Antibody mutants against a Burkholderia helix-turn-helix protein

The target is a helix-turn-helix domain-containing protein from the Burkholderia cepacia complex: MSKHHAHTEYFRDGLVVSPSGAELRAIRLSLSLTQPEAAKVVHVDTRTWQKWEGDERGMHPAYLELFLIKTGV

The starting binder is an antibody Fv: VH: QVQLVQSGAEVKKPGASVKVSCKAFGYTFTSFHIHWVRQAPGQGLEWVGWIRIPEGKTNYAQKFQGRVTMTRDTSISTAYMELSRLRSDDTAVYYCARFPNYFVPTGIWGQGTMVTVSS VL: DIQMTQSPSSVSASVGDRVTIACRASESVNGDLNWYQQRPGKAPQLLIYANVLLQSGVPSRFSGSGSGTDFTLTINSLQPEDFATYYCQQLGEPPRTFGGGTKLEIK

In silico complex, binder last:
């Protein structure tokens, strides 16, 4: 279940767009989560989450959607 | 018209408690946290804690642990901070704030509530 | 607790100058850092969040940079309205401590 305003910026023309590392960090910080806590929400290790925030690896949009559903954003 | 409106100034004696309210307008209250920050006269900013609005989970700075309680009432979009066993060094302006996120990139501070603790 | 050390504690500069304000964390905060502006007698206002993201409505002359323990707020082409005190805040580990502030005075 998605929150009503969370989808407009990520779903453009039916195409899901991955956040930048800084954008993902802003989402996590708005929830007051540490990186290990956020990683646990989507069943990845902390190092994977850190690579996403550092722009070393793109976060697949499915992980973002799962994260938003489970955290209620 | 997104804003946070706080309750009015309070004067308290040492040993009393104070409860400051922070009412949210113009956004979905349950989608954010509320942070509480204080500022003693002439001093810098000091973080007191946060409350996650959906489930009510809290985290307090250790110096306030045991004296502060943060709550919310989602039916009236209001967060509260209660500080007990007041002492003169609790005199400060207390602010509530909502931090931005990627989807709503606007952070908002309440106007502040002066709490004066004097005998 | 993570201590945040800001420098300088105050600075005087002229309109048009480039000003930098440093913030150092006692431990890495992984870019979990905000910058605030507080004008005299007013509530603080957010300038930059997640180290590098400008809040809506903040002029592009403000920017944040740095990583790990060392962070910088930069104001390019200083304007008269930038007279204020600036604070950093780490958001990585509670307590979410603020720096001591940097008072910017316009000559």
């Amino acid at each position: 279940m998605s929150k009503h305003h969370a989808h407009t910026e990520y779903f453009r023309d039916g195409l899901v767009v991955s956040p930048s590392g800084a954008e993902l960090r802003a989402i996590r910080l708005s929830l007051s989560l540490t990186q290990p806590e956020a990683a646990k929400v989507v069943h990845v290790d902390t190092r994977t989450w850190q690579k996403w925030e550092g722009d070393e690896r793109g976060m697949h949009p499915a992980y973002l959607e799962l994260f938003l559903i489970k955290t209620g954003v | 018209q997104v804003q946070l409106v706080q309750s009015g100034a309070e004067v308290k004696k040492p040993g009393a408690s104070v409860k400051v309210s922070c009412k949210a307008f113009g956004y979905t209250f349950t989608s954010f946290h509320i942070h509480w920050v204080r500022q003693a006269p002439g001093q810098g900013l000091e973080w007191v804690g946060w409350i996650r609005i959906p489930e009510g989970k809290t985290n307090y700075a250790q110096k306030f642990q045991g004296r502060v309680t943060m709550t919310r009432d989602t039916s009236i979009s209001t967060a509260y901070m209660e500080l007990s066993r007041l002492r003169s060094d609790d005199t400060a302006v207390y602010y509530c704030a909502r931090f931005p996120n990627y989807f709503v990139p606007t952070g908002i501070w309440g106007q502040g509530t002066m709490v004066t603790v004097s005998s | 607790d993570i201590q945040m050390t800001q420098s300088p504690s105050s600075v005087s500069a002229s309109v048009g100058d480039r000003v930098t304000i440093a913030c150092r964390a006692s431990e890495s905060v992984n870019g979990d850092l905000n910058w605030y502006q507080q004008r005299p007698g007013k509530a603080p206002q957010l300038l930059i969040y997640a180290n590098v993201l400008l809040q809506s409505g903040v002029p592009s002359r403000f920017s944040g940079s740095g990583s790990g323990t060392d962070f910088t707020l930069t104001i390019n082409s200083l304007q008269p309205e930038d007279f204020a005190t600036y604070y950093c805040q780490q958001l990585g580990e509670p307590p979410r401590t603020f720096g001591g502030g940097t008072k910017l005075e316009i000559k």

The site centres on the target's helical stretch from A22 to L31, the loop that follows at S32, and the C-terminal region around L68 to V73. Numbering is sequential along each chain. Nothing here is measured in a lab: the structures are computed, and each effect is judged by how a prediction model scores the interface. Every mutant is built on, and compared with, the best design so far, called the incumbent.

What happens with heavy N to D at position 101 and light L to F at position 91?

Result: Predicted binding is greatly reduced, and no reliable pose emerges. In the incumbent, heavy N101 in CDR-H3 rests on target S30, and light L91 in CDR-L3 on target L29. Added charge or bulk may fit poorly against this helix.

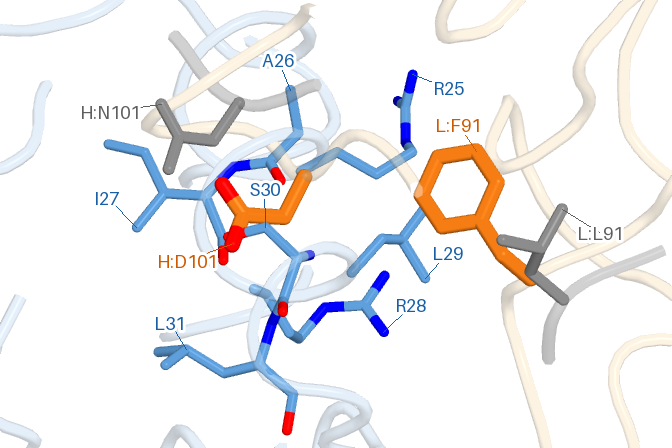
Heavy D101 and light F91 are overlaid on the earlier pose near target L29 and S30, with old side chains gray, new ones orange and target residues blue. Here and below, any dashes link polar atoms that lie close in one sampled model; the discussion ignores those that don't recur across predictions.

How does heavy Y to K at position 102 fare with light A to D at position 50?

Result: The mutant is far inferior by the score and cannot be placed with confidence. Heavy Y102 lies against target E23 and I27, while light A50 in CDR-L2 nestles against target R25 and A26. Losing the ring and crowding a carboxylate against the helix are both plausible costs.

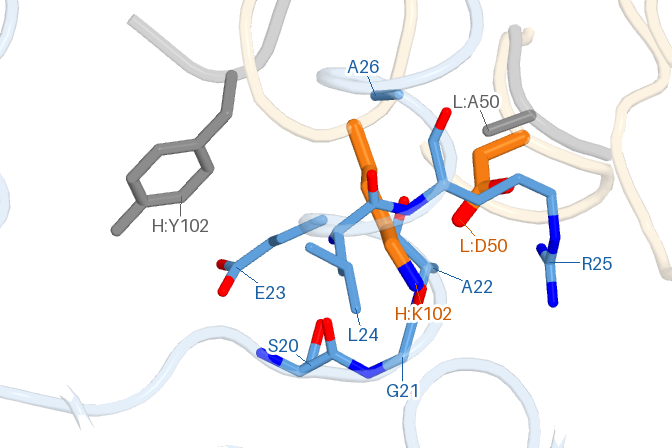
Heavy K102 and light D50 are overlaid on the earlier pose near target E23, R25 and A26.

What about heavy N to V at position 101 with light R to Y at position 96?

Result: The pair is predicted to impair binding severely, leaving the pose uncertain. It replaces the amide beside target S30 and the arginine that hydrogen-bonds to target S32, so either mutation could be responsible.

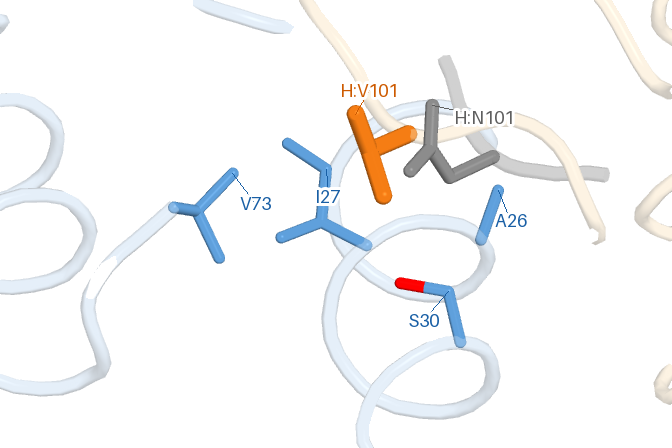
Heavy N to V at position 101 is shown with target I27 and S30.

What follows from heavy T to D at position 28 and light L to T at position 53?

Result: Predicted binding falls sharply, with no dependable pose. Heavy T28 in CDR-H1 has no lasting target contact, whereas light L53 covers target A22 and E23. The shorter, more polar threonine is the likelier culprit, though it is not tested alone.

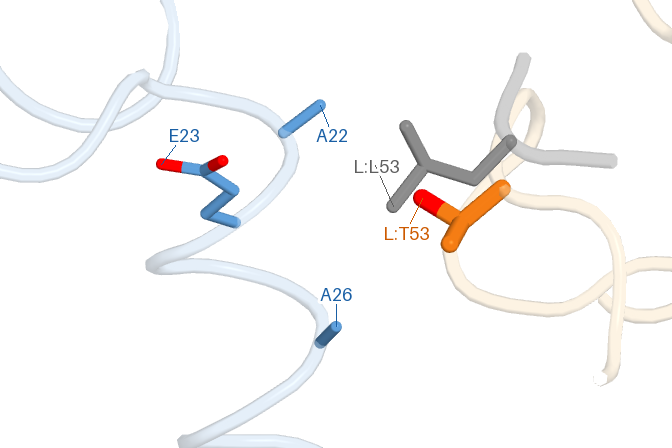
Light L to T at position 53 is shown with target A22, E23 and A26.

How do heavy Y to D at position 102 and light G to M at position 31 perform?

Result: They are far inferior by the score, and the placement is unresolved. Light G31 in CDR-L1 only grazes target R25. Aspartate at heavy 102 removes the ring from target I27 and could be repelled by target E23.

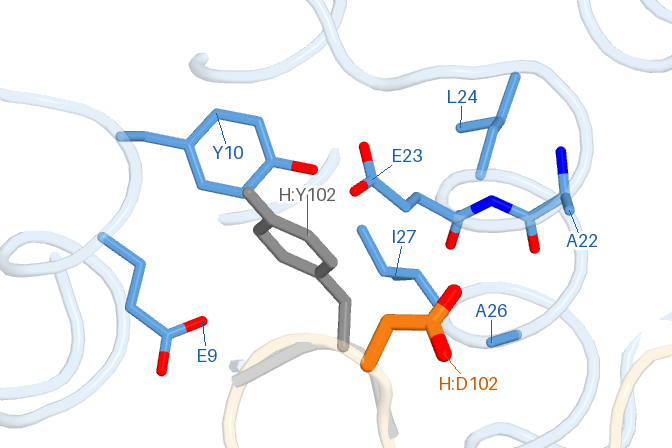
Heavy D102 is overlaid on the earlier pose near target E23 and I27.

What is the effect of light L to G at position 53 with light L to Y at position 91?

Result: Predicted binding is much reduced, without a trustworthy pose. Glycine removes the side chain covering target A22 and E23, while tyrosine may be too large for the leucine's place on target L29.

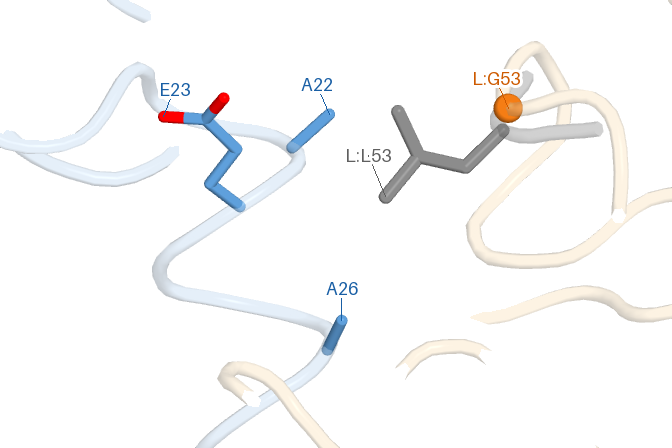
Light G53 is overlaid on the earlier pose near target A22, E23 and A26.

What do heavy F to L at position 103 and heavy V to N at position 104 do?

Result: Predicted binding is essentially unchanged, so the starting design remains the incumbent. The leucine keeps target Y10 and V73 but loses target I27 and L68, and heavy 104 has no steady contact either way. Elsewhere, heavy R52 gains a salt bridge to target E37 and heavy N101 reaches target I27, perhaps compensating.

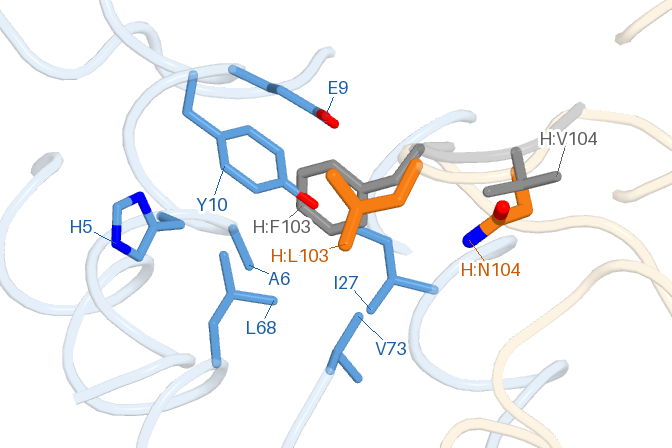
The new heavy L103 and N104 are shown with target Y10, I27, L68 and V73.

What happens with light G to K at position 31 and light R to Y at position 96?

Result: Predicted binding is greatly improved, and this mutant becomes the incumbent. Light K31 lies along target R25 despite their like charges, while light Y96 gives up the arginine's hydrogen bond and only brushes target S32. Hydrogen bonds from heavy R52 to target L31 and light N30 to target R25 also go, as does heavy F103's contact with target Y10. Packing by lysine's hydrocarbon stem may help, but the contacts do not explain so large a gain. The tyrosine's presence here suggests that heavy V101 was the trouble in their earlier pairing.

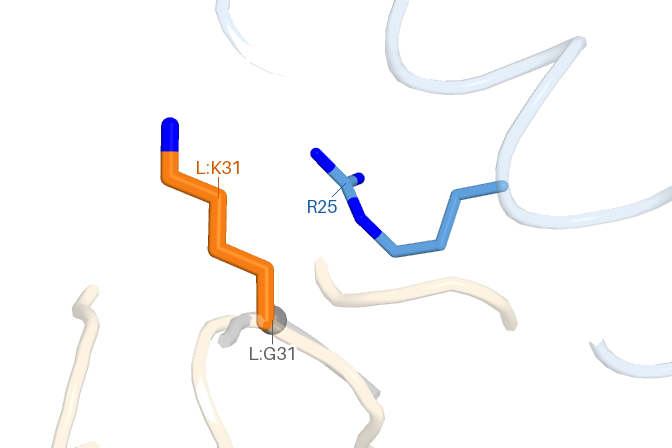
Light G to K at position 31 is shown with target R25.

How about heavy H to V at position 33, heavy Y to F at position 102 and light G to Y at position 92?

Result: The mutant is superior by the score, and all three mutations carry forward. Heavy V33 trades a hydrogen bond to target S32 for packing against it, and still meets target L31. Heavy F102 keeps target E23 and I27 but loses the incumbent's contact with target P19, while light 92 still only skims target T34. Heavy H35 gains a hydrogen bond to target S32, and heavy R52 regains its bond to the target L31 backbone. The smaller valine may let these neighbours settle in, though no mutation is isolated.

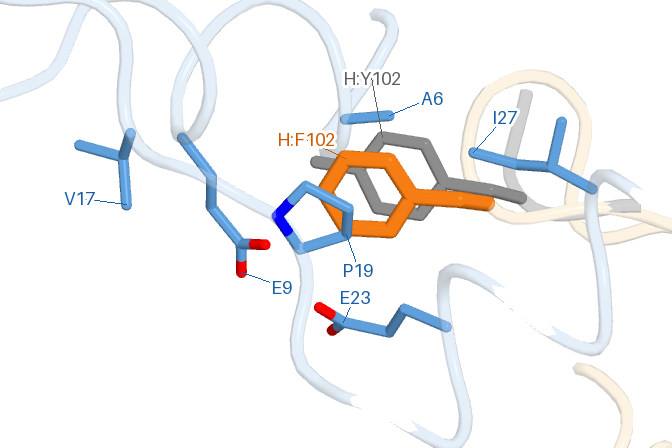
Heavy Y to F at position 102 is shown with target P19, E23 and I27.

What follows from heavy V to Y at position 33, light N to Q at position 30 and light Y to V at position 49?

Result: Together they are predicted to impair binding badly, and no convincing pose remains. Tyrosine may crowd target L31 and S32, glutamine may misalign the hydrogen bond to target Q35, and valine at framework position 49 may fall short of target A26.

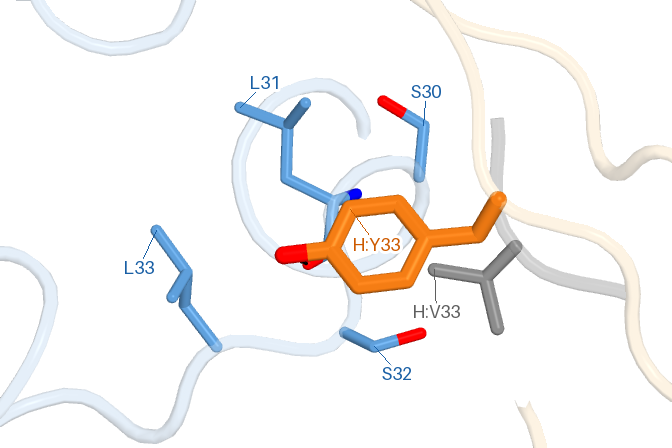
Heavy V to Y at position 33 is shown with target L31 and S32.

How does light K to R at position 31 fare with light L to A at position 91?

Result: Predicted binding drops steeply, and the pose is uncertain. Arginine preserves a long, positive side chain beside target R25, so suspicion falls mainly on alanine, which is probably too short to cover target L29.

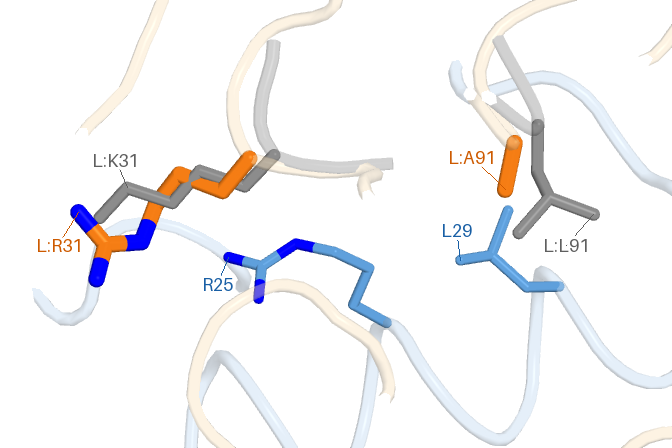
Light R31 and A91 are overlaid on the earlier pose near target R25 and L29.

What do heavy W to H at position 50, heavy R to T at position 52 and light A to D at position 50 do?

Result: This mutant is far inferior by the score, with no reliable placement. In CDR-H2, heavy W50 rests on target S32 and heavy R52 bonds to the target L31 backbone, which shorter replacements may not reach. Light D50 appears in a second large loss, again with other mutations.

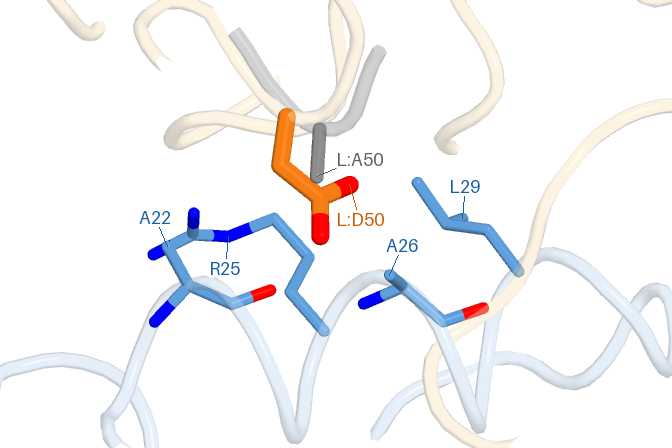
Light D50 is overlaid on the earlier pose near target R25 and A26.

What is the effect of heavy P to R at position 54 with heavy F to Y at position 102?

Result: The pair is predicted to improve binding and joins the incumbent. Where proline had no steady contact, heavy R54 reaches target T71, lying against it and hydrogen-bonding to its backbone. The restored heavy Y102 recovers target P19 alongside E23 and I27. Either gain could contribute.

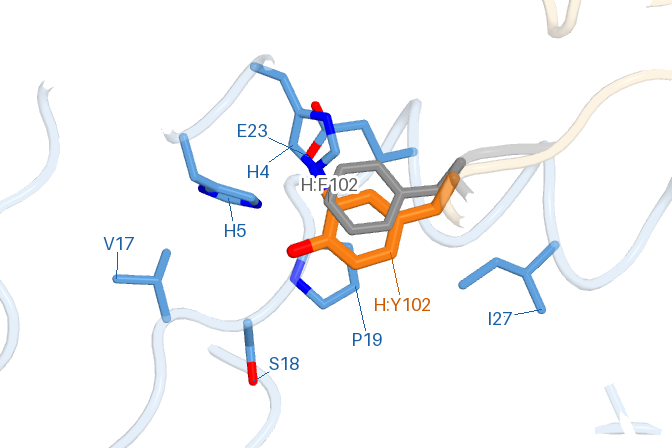
Heavy F to Y at position 102 is shown with target P19, E23 and I27.

What happens with heavy R to Y at position 54, heavy N to M at position 101 and light K to W at position 31?

Result: Predicted binding is greatly reduced, and the binder adopts a different pose. Heavy Y54 loses target T71. Heavy N101 touches target I27 and hydrogen-bonds to target S30, whereas methionine meets target G14. Light W31 leaves target R25 for G58, H60 and P61. The bulkier set probably suits the original site poorly.

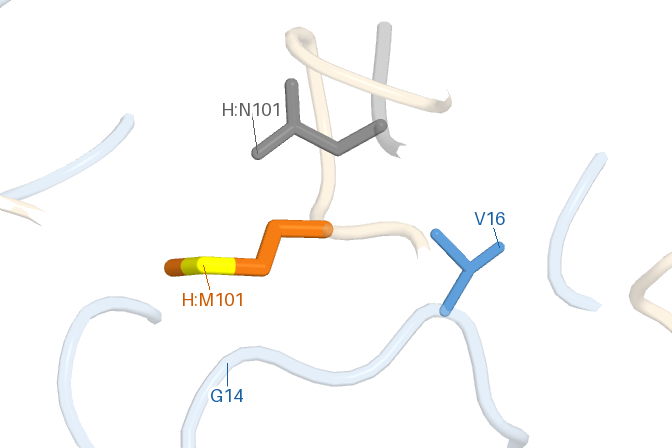
Heavy N to M at position 101 is shown near target G14 and V16, with the old binder overlaid on the new pose.

How do heavy S to Y at position 31, heavy N to I at position 101 and light Y to N at position 96 perform?

Result: They are far inferior by the score. Heavy Y31 and I101 keep their packing but lose hydrogen bonds to the target G72 backbone and target S30, respectively, and light N96 has no lasting contact. Heavy F103 picks up target A6 and Y10, while heavy Y102 loses target P19 and light L53 loses target E23. Packing alone seems a poor substitute for those small polar side chains.

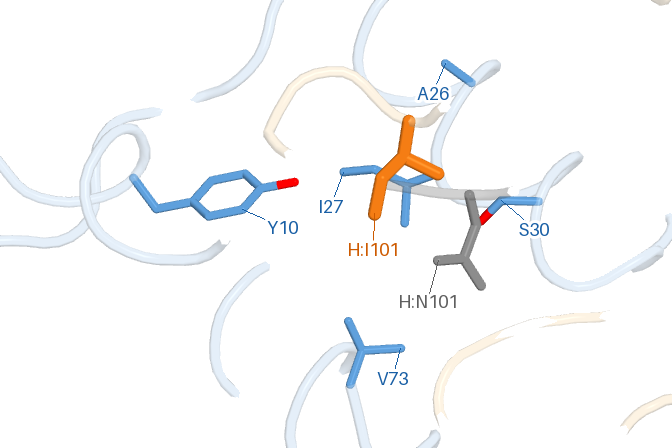
Heavy N to I at position 101 is shown with target I27 and S30.

What about heavy R to L at position 52 with heavy Y to Q at position 102?

Result: Predicted binding falls a long way, with no dependable pose. Leucine cannot donate arginine's hydrogen bonds to the backbone of target L31 and S32, and glutamine lacks the flat ring that spans target P19, E23 and I27. Both losses may matter.

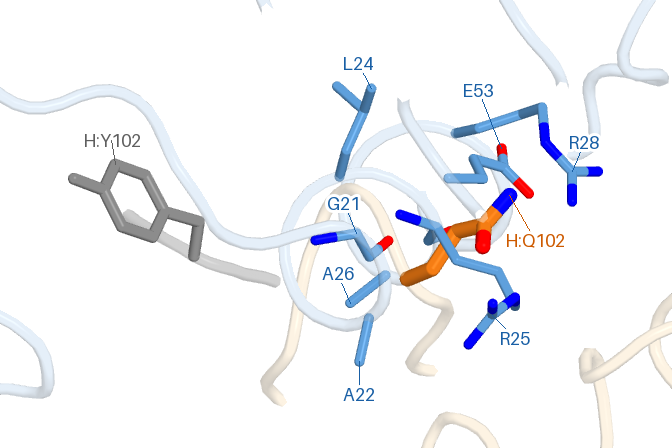
Heavy Q102 is overlaid on the earlier pose, with target A22, R25 and A26 drawn.

How does heavy S to R at position 31 fare with light K to F at position 31?

Result: The mutant is predicted to impair binding strongly. Heavy R31 hydrogen-bonds to the backbone of target V73 as well as G72, and light F31 still lies against target R25. The contacts leave this loss unexplained.

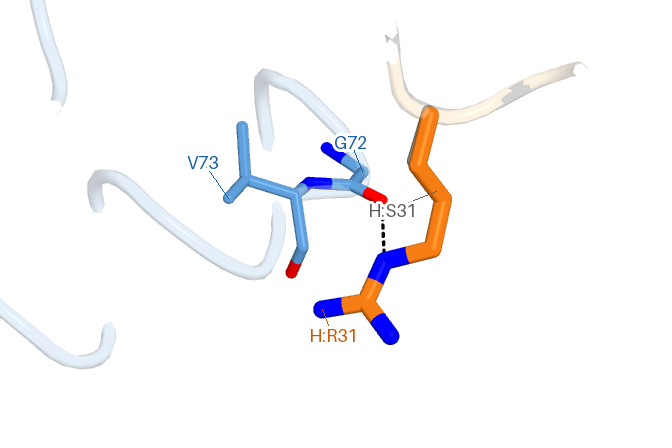
Heavy S to R at position 31 is shown with target G72 and V73.

What follows from heavy S to T at position 31 and heavy H to V at position 35?

Result: Predicted binding is reduced, and the incumbent stays. Heavy T31 touches target G72 and V73 without serine's hydrogen bond, perhaps because the added methyl turns its hydroxyl away. Heavy V35 also loses histidine's faint contact with target S32.

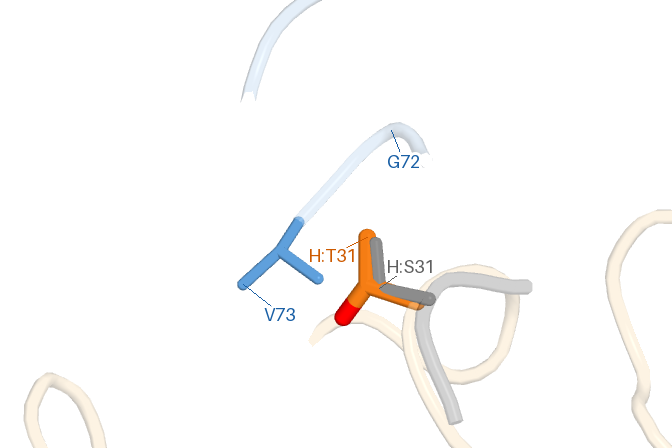
Heavy S to T at position 31 is shown with target G72 and V73.

The best design overall, far superior to the start by the score and with a confidently modelled interface, carries heavy V33 and R54 and light K31, Y92 and Y96: VH: QVQLVQSGAEVKKPGASVKVSCKAFGYTFTSFVIHWVRQAPGQGLEWVGWIRIREGKTNYAQKFQGRVTMTRDTSISTAYMELSRLRSDDTAVYYCARFPNYFVPTGIWGQGTMVTVSS VL: DIQMTQSPSSVSASVGDRVTIACRASESVNKDLNWYQQRPGKAPQLLIYANVLLQSGVPSRFSGSGSGTDFTLTINSLQPEDFATYYCQQLYEPPYTFGGGTKLEIK

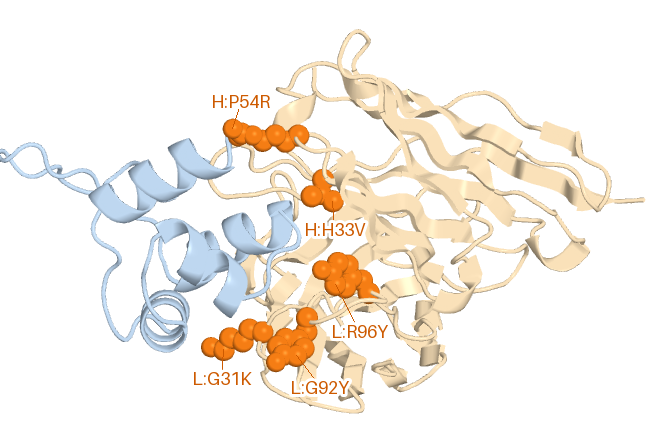
The final complex shows the target in pale blue, the binder in pale orange and side chains that differ from the start as orange spheres.

The predictions favor a binder that covers the target helix with closely fitted, largely nonpolar side chains: an aromatic ring at heavy 102 over target E23 and I27, light L53 on target A22 and E23, light Y49 and a small A50 at target A26, and light L91 on target L29. Heavy F103 extends this patch to target L64, L68 and V73, and leucine appears tolerable there. Alongside, light K31 lies on target R25 and light D32 forms a salt bridge with target R28.

They also favor specific hydrogen bonds: heavy N101 to target S30, heavy S31 to the target G72 backbone, and long arginines at heavy 52 and 54 to the target backbone at L31, S32 and T71. A compact heavy V33 joins heavy W50 against target S32.

Since the mutations come in groups, each preference is an inference. With that caution, the predictions argue against aspartate at light 50, shrinking light 53, resizing light 91, large rings at heavy 33 or light 31, replacing heavy S31 or N101, and removing the ring at heavy 102.